YfiB is an outer-membrane lipoprotein from Pseudomonas aeruginosa. The site considered here is a patch of loops and helices that presents two tyrosines and a group of arginines to a helical, 93-residue minibinder.

Target sequence: CQTKPPQTGLSAEQIAVLQEQGFELRDEGWEFGMSSKVLFGNNLDRLNPDSRNTLTKIARALLAVDIDKVRLEGHTDNYGDEGYNQKLSERRAESVAAVFREAGMPAANIEVRGLGMSKPVADNKTRAGRSENRRVAIIVPAE

Starting binder sequence: SSEAPKELLREIAARLSRRARRLLREGKIKADEDDVEELEGALRNLVEGAKTPEKGLKIFRQFVERYKDDFGAELKIEDYFERFKRFVRENYQ

Predicted structure:
Amino acid sequence: CQTKPPQTGLSAEQIAVLQEQGFELRDEGWEFGMSSKVLFGNNLDRLNPDSRNTLTKIARALLAVDIDKVRLEGHTDNYGDEGYNQKLSERRAESVAAVFREAGMPAANIEVRGLGMSKPVADNKTRAGRSENRRVAIIVPAE
Amino acid sequence: SSEAPKELLREIAARLSRRARRLLREGKIKADEDDVEELEGALRNLVEGAKTPEKGLKIFRQFVERYKDDFGAELKIEDYFERFKRFVRENYQ
């Protein structure tokens, strides 16, 4: 079943694992978002134990099929100070990065970005949309 | 001096959080648990993001605009905003 040369993109096995883990293909690659409430609860940037375990399992599933490069992006809704939100979102993405490093992903292959309020995925005018915007996105580059 | 606005904002946030929780428990507002949880997250952002009195005023105004209608007069959001505006005027202007 492995008929493609591995020169660009991801193999069929890698894609199957990404889909099984809940990643969806977007403009910048395969993406999976986790809400900040699920990850941190009421903490600013300390992961709760259940979320740490889930992130470890995701990282190990990726590593098992030779996916060892990710970008982690923190996001907020549009409330508050832009500079503070950028810094908070970066700290949150770094907390996730620490779990990926501990699971064995090379530190040089993990990119962290705090994007604050700059890239909403839902309508900030609704509570549901704001909740969707408060997230950390895990991105596996397509190339 | 930048710490003094945060002390007042922490006091206001604590009072608003306790009042919202009481009103929810007593069935005196239409807001639900998720609304109050979001409000409390916004209050934490206000306290932590208000690095200057000017930022505090801007963020608090956003807070008023977003939440005053959902929680109504019972929460006294606008009263606390007027108190914060007076404090800033008297201590930093």
């Amino acid at each position: 079943c492995q008929t493609k040369p591995p020169q660009t993109g991801l193999s069929a096995e890698q894609i199957a694992v990404l889909q099984e883990q809940g990643f969806e293909l977007r403009d910048e690659g395969w993406e999976f978002g986790m809400s900040s409430k699920v990850l941190f609860g009421n903490n600013l940037d300390r992961l709760n134990p259940d979320s740490r375990n889930t992130l470890t399992k995701i990282a190990r599933a990726l590593l098992a099929v030779d996916i060892d490069k990710v970008r982690l992006e923190g996001h907020t809704d549009n409330y508050g100070d832009e500079g503070y939100n950028q810094k908070l979102s970066e700290r949150r993405a770094e907390s996730v990065a620490a779990v990926f490093r501990e699971a064995g992903m090379p530190a040089a292959n993990i990119e962290v970005r705090g994007l604050g309020m700059s890239k909403p995925v839902a309508d900030n005018k609704t509570r549901a949309g704001r909740s969707e915007n408060r997230r950390v996105a895990i991105i596996v580059p397509a190339e | 001096s930048s710490e003094a606005p945060k002390e007042l904002l922490r006091e206001i946030a604590a009072r608003l959080s306790r009042r919202a929780r009481r009103l929810l428990r007593e069935g005196k507002i239409k807001a639900d648990e998720d609304d109050v949880e979001e409000l409390e997250g916004a209050l934490r952002n206000l306290v932590e993001g208000a690095k200057t009195p000017e930022k505090g005023l801007k963020i608090f105004r956003q807070f008023v605009e977003r939440y005053k209608d959902d929680f109504g007069a019972e929460l006294k959001i606008e009263d606390y905003f007027e108190r914060f505006k007076r404090f800033v005027r008297e201590n930093y202007q």

All structures and outcomes here are computed rather than measured, with the effect of each replacement inferred from a predicted interface.

At the start, the binder's second and third helices face the target. Binder residues Ala42, Asn45, Ile59, Gln62 and Phe63 gather around target Tyr79, while the binder's Asp32, Asp35 and Glu38 pair with target arginines. Each design is made from the best one so far, called the parent sequence.

## Design 1: A42I

Q: How is predicted binding affected by A42I?

A: Negatively, and by a lot. In binder helix 2, Ala42 rests against target Tyr79 and hydrogen-bonds to it through the backbone. Isoleucine still touches the tyrosine but loses that bond, and binder Asn45 shifts its packing from Tyr79 to target Gly80. The branched side chain probably crowds a close fit. The parent sequence stays.

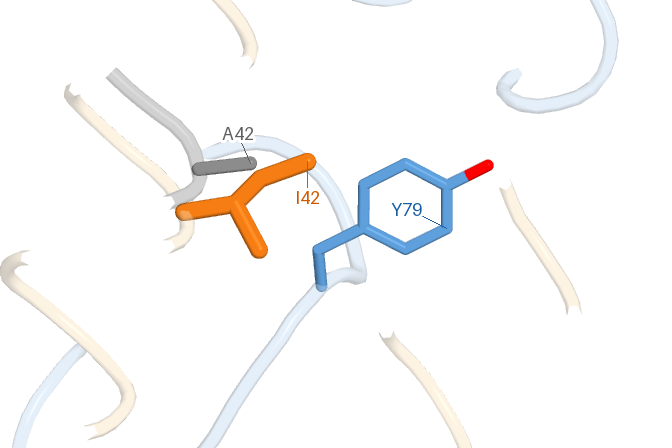
A42I beside target Tyr79, with the old side chain in gray, the new one in orange and the target in blue. Only one of the repeated predictions is pictured each time, with dashes for its possible hydrogen bonds; only those that persist from model to model count as bonds in the text.

## Design 2: P5Y+D34E+F63L

Q: Is P5Y+D34E+F63L likely to be harmful to binding?

A: No, it is predicted to be beneficial. In binder helix 2, Asp34 only lies against target Arg127, whereas Glu34 also forms a salt bridge, plausibly thanks to its longer reach. In helix 3, Leu63 touches target Tyr79 as phenylalanine does, and position 5 in helix 1 has no lasting target contact either way. The salt bridge is a tempting explanation, but no replacement is tested alone. All three enter the parent sequence.

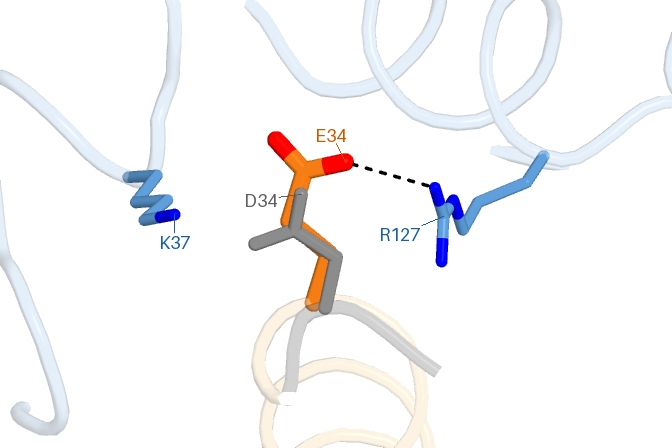
D34E with target Lys37 and Arg127.

## Design 3: N45L+K55F+R66S

Q: How does N45L+K55F+R66S stack up against the parent sequence on binding?

A: Far behind it in the prediction. In the parent sequence, binder Asn45 in helix 2 hydrogen-bonds to target Asn85. From helix 3, Lys55 forms a salt bridge with target Asp81, and Arg66 hydrogen-bonds to target Asn78. The variant cannot be placed reliably on the target, so its contacts are unknown. Giving up these polar partners together may be too costly, and the set is dropped.

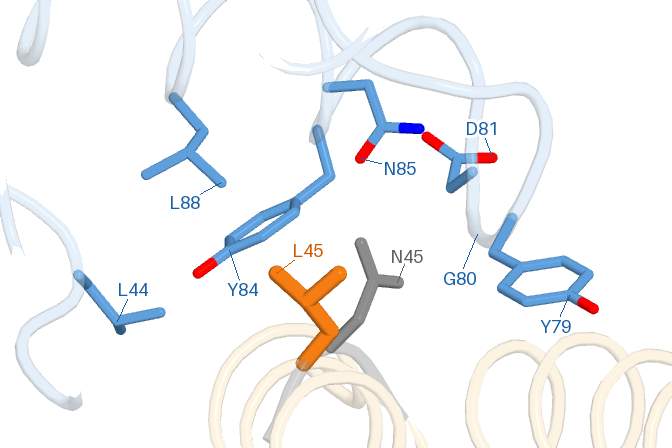
N45L, with target residues including Tyr79, Tyr84 and Asn85.

## Design 4: E48L

Q: How does the E48L variant bind compared with the parent sequence?

A: It is predicted to bind more tightly. Glu48 in binder helix 2 lies against target Tyr84. Leucine keeps that contact and also reaches target Leu44. An aromatic ring and a leucine make a fairly greasy surface, which probably suits an uncharged side chain better than a carboxylate. E48L is carried forward.

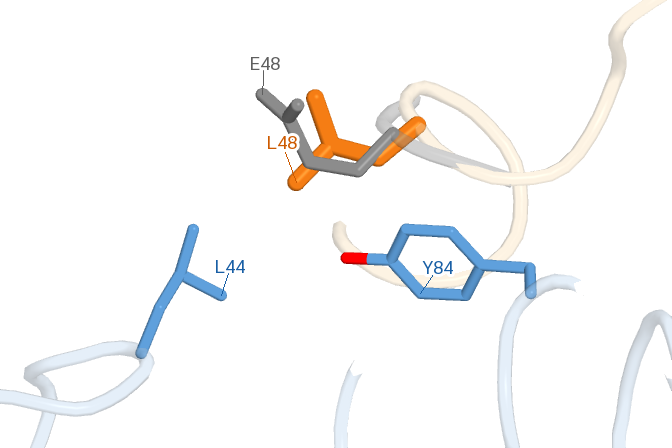
E48L with target Leu44 and Tyr84.

## Design 5: Q62K

Q: What does Q62K do to predicted binding?

A: It weakens it greatly. Gln62 in binder helix 3 leans on target Tyr79 and hydrogen-bonds to the backbone on either side, at Asn78 and Gly80. An amide can both donate and accept hydrogen bonds, while lysine's charged tip only donates. That difference may matter, though the variant has no trustworthy arrangement on the target to inspect. Gln62 stays.

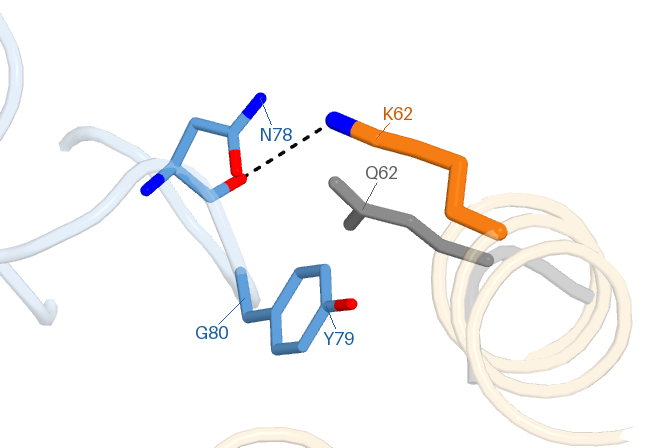
Q62K with target Asn78, Tyr79 and Gly80.

## Design 6: R66Y

Q: Is R66Y likely to hurt binding?

A: Yes, it is predicted to be harmful. Arg66 in binder helix 3 hydrogen-bonds to target Asn78 and sits against target Arg130, despite their shared positive charge. Tyrosine keeps both contacts, removes the repulsion and also touches target Tyr79, so the local contacts do not explain the result. Losses elsewhere may contribute: binder Glu34 stops packing against target Arg127, and binder Ile59 loses its backbone hydrogen bond to Tyr79. Arg66 is kept.

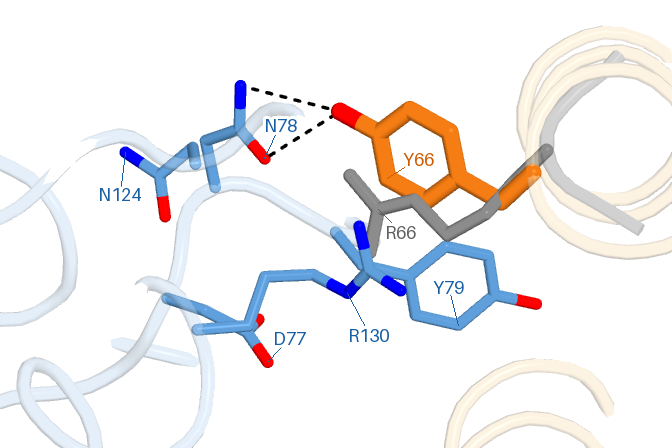
R66Y, with target residues including Asn78, Tyr79 and Arg130.

## Design 7: I59R+Q62F+L63M

Q: Where does I59R+Q62F+L63M stand against the parent sequence on binding?

A: It is predicted to fall far behind. All three positions lie in binder helix 3 and touch target Tyr79. Ile59 also covers target Gly80 and Asp81, and Gln62 makes side-chain hydrogen bonds that phenylalanine cannot. The prediction finds no dependable placement for the variant. Remodelling this much of the surface probably spoils the fit, but the blame cannot be divided, and none of the replacements is kept.

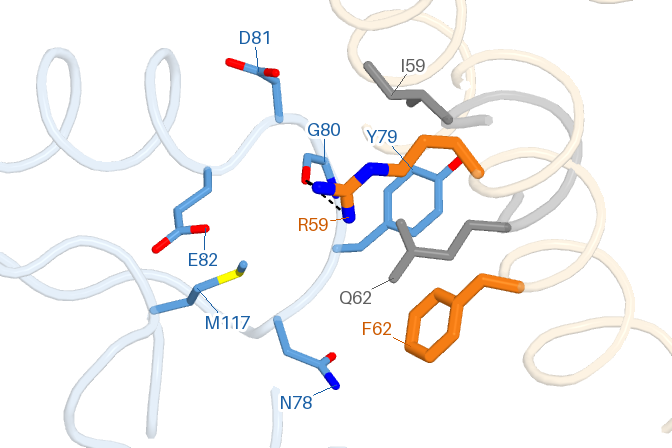
I59R and Q62F, with target residues including Asn78, Tyr79, Gly80 and Asp81.

## Design 8: D32W

Q: Compared with the parent sequence, how does the D32W variant bind?

A: More weakly, according to the prediction. Asp32 sits in a binder loop and forms a salt bridge with target Arg127, while tryptophan finds no stable partner. Binder Glu34 also loses its salt bridge to that arginine, and binder Asp35 no longer packs against it. The acidic residues appear to hold Arg127 as a group. Asp32 stays.

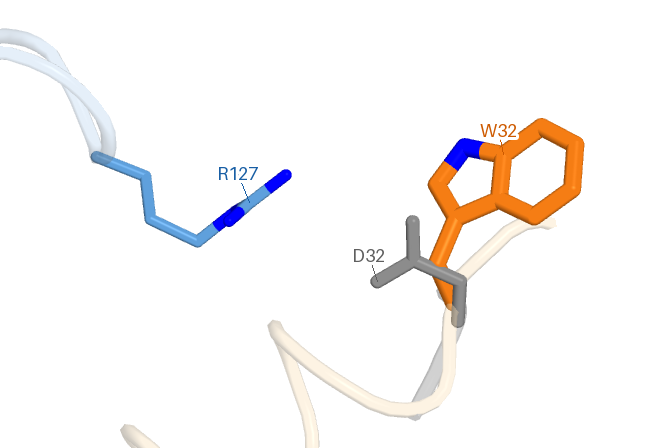
D32W with target Arg127.

## Design 9: K30E

Q: How is predicted binding affected by K30E?

A: It isn't, really. Neither lysine nor glutamate at this binder loop position keeps in contact with the target, which probably explains why reversing the charge matters so little. Some contacts shift elsewhere, including loss of the salt bridge from binder Glu37 to target Lys37, with no clear net effect. The parent sequence is unchanged.

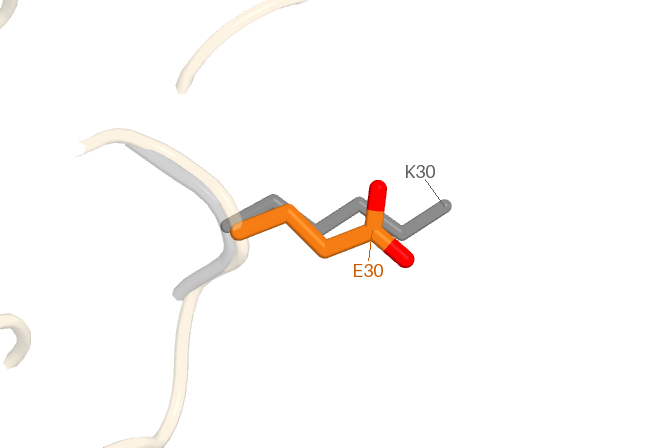
K30E, with no target residue near enough to be drawn.

## Design 10: N45V

Q: Is N45V likely to be harmful to binding?

A: Yes, and the predicted harm is large. Binder Asn45 spans target Tyr79 and Tyr84 and hydrogen-bonds to target Asn85. Valine retains only the Tyr79 contact. Farther off, binder Glu34 and Asp35 stop packing against target Arg127, and binder Ile59 loses its backbone bond to Tyr79. Valine branches close to the backbone and has no polar tip, so both shape and chemistry may count against it. Asn45 is kept.

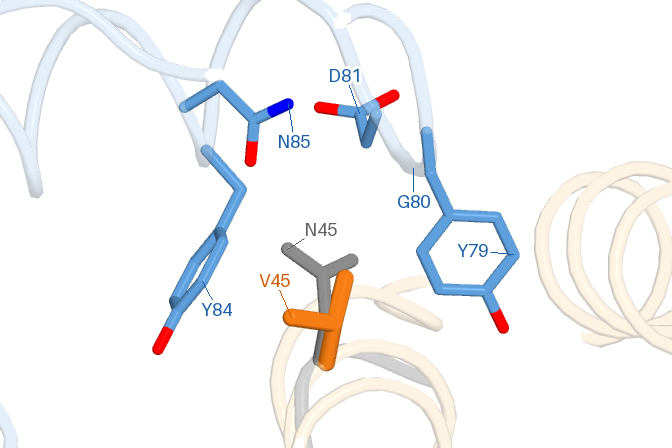
N45V, with target residues including Tyr79, Tyr84 and Asn85.

## Design 11: A42L+G49Q+Q62W

Q: How does A42L+G49Q+Q62W measure up to the parent sequence on binding?

A: It is predicted to trail far behind. In the parent sequence, binder Ala42 and Gln62 sit against target Tyr79, while Gly49 in helix 2 just grazes target Asp81 and Tyr84. Every replacement adds bulk, so crowding is a reasonable guess. The variant's position on the target is too uncertain to confirm this, and no single change can be blamed. The set is dropped.

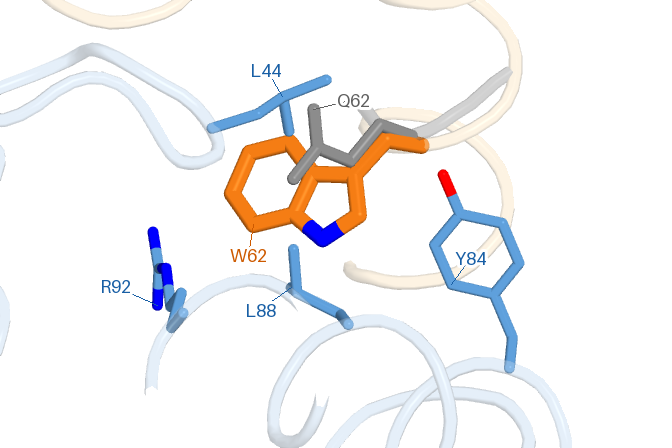
Q62W, with the parent binder overlaid on this design's pose, and target Leu44, Tyr84, Leu88 and Arg92.

## Design 12: A42M

Q: How does the A42M variant bind relative to the parent sequence?

A: It is predicted to bind more weakly. Methionine preserves both the packing and the backbone hydrogen bond that binder Ala42 makes with target Tyr79, but binder Ile59 loses its own backbone bond to that tyrosine. The penalty is milder than with isoleucine, perhaps because a flexible, unbranched chain can bend aside. Both results suggest limited room, and Ala42 stays.

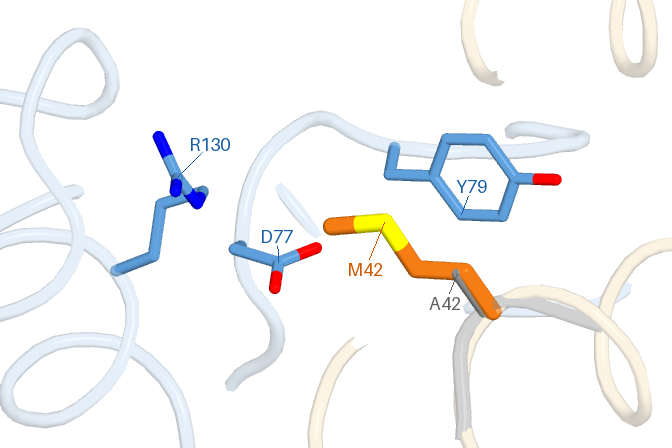
A42M with target Asp77, Tyr79 and Arg130.

## Design 13: Q62V

Q: How does Q62V affect predicted binding?

A: Negatively. Valine still touches target Tyr79, but it cannot make the hydrogen bonds that binder Gln62 offers to the target backbone. Binder Ala42 also loses its bond to Tyr79, and binder Lys55 stops packing against target Asp81. Nonpolar contact alone seems insufficient here, so the glutamine remains.

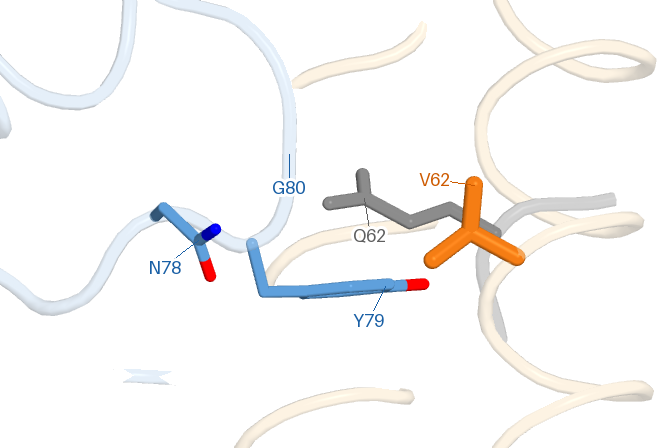
Q62V with target Asn78, Tyr79 and Gly80.

## Design 14: R44L+Q62K+L63A

Q: Is R44L+Q62K+L63A likely to set binding back?

A: Yes, it is expected to be harmful. In binder helix 2, replacing Arg44 with leucine keeps a contact with target Leu44. It gives up a hydrogen bond to the backbone of target Asn42, but also removes a like charge near target Arg92. Binder Lys62 and Ala63 both touch target Tyr79, although the glutamine's hydrogen bonds are gone.

The setback is smaller than with Q62K alone, so the accompanying replacements may soften it, in a way the contacts do not establish. The parent sequence stays.

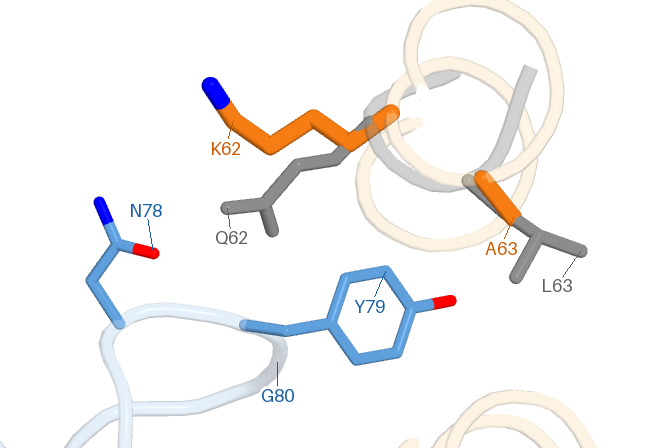
Q62K and L63A with target Asn78, Tyr79 and Gly80.

## Design 15: L48T

Q: How does L48T stack up against the parent sequence on binding?

A: Slightly ahead of it in the prediction. Threonine gives up the leucine's contact with target Leu44, but stays against target Tyr84 and adds a hydrogen bond to it. Binder Lys51 now touches Tyr84 as well, and binder Arg44 gains contacts with target Asn42. In exchange, binder Asn45 leaves Tyr84 and binder Ile59 leaves target Asp81. These trades may explain the small margin. L48T is carried forward.

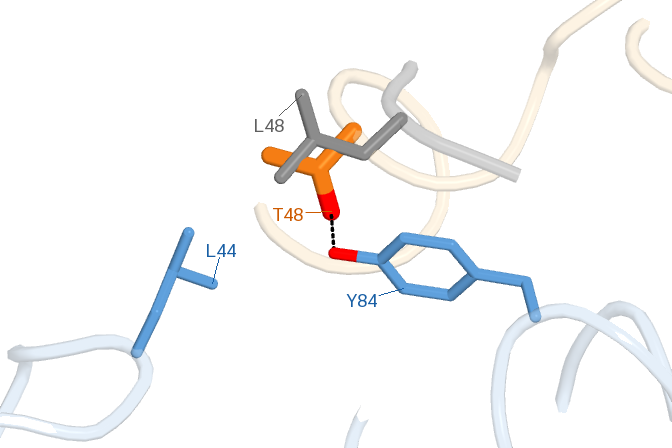
L48T with target Leu44 and Tyr84.

## What YfiB wants from a binder

The best design overall is design 15, which carries P5Y+D34E+E48T+F63L relative to the start. It is predicted to bind far better than the starting binder, and its interface is modelled with confidence.

Final binder sequence: SSEAYKELLREIAARLSRRARRLLREGKIKADEEDVEELEGALRNLVTGAKTPEKGLKIFRQLVERYKDDFGAELKIEDYFERFKRFVRENYQ

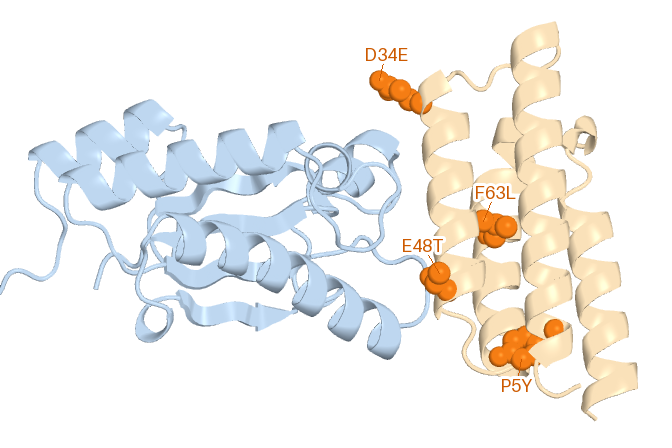
The final complex, with the target in pale blue, the binder in pale orange and side chains that differ from the start as orange spheres.

The predictions favor a close fit around target Tyr79, with a small alanine at binder position 42 and hydrophobic side chains at 59 and 63. Beside them, they favor the amides of binder Asn45 and Gln62, which hydrogen-bond to target Asn85 and the target's loop backbone, respectively. Facing target Tyr84, binder position 48 does better uncharged, with threonine narrowly ahead of leucine.

The target's arginines are met by acids. Binder Asp32, Glu34 and Asp35 surround target Arg127, and binder Glu38 pairs with target Arg130 and Arg134, though only position 32 is probed alone. Binder Lys55 supplies the opposite charge for target Asp81, and arginine is preferred to tyrosine at binder position 66 despite a like charge nearby.

The changes to avoid, by these predictions, are added bulk at binder position 42, loss of the amide at 45 or 62, a large aromatic in place of Asp32, and wholesale replacement of the helix 3 residues that cradle target Tyr79.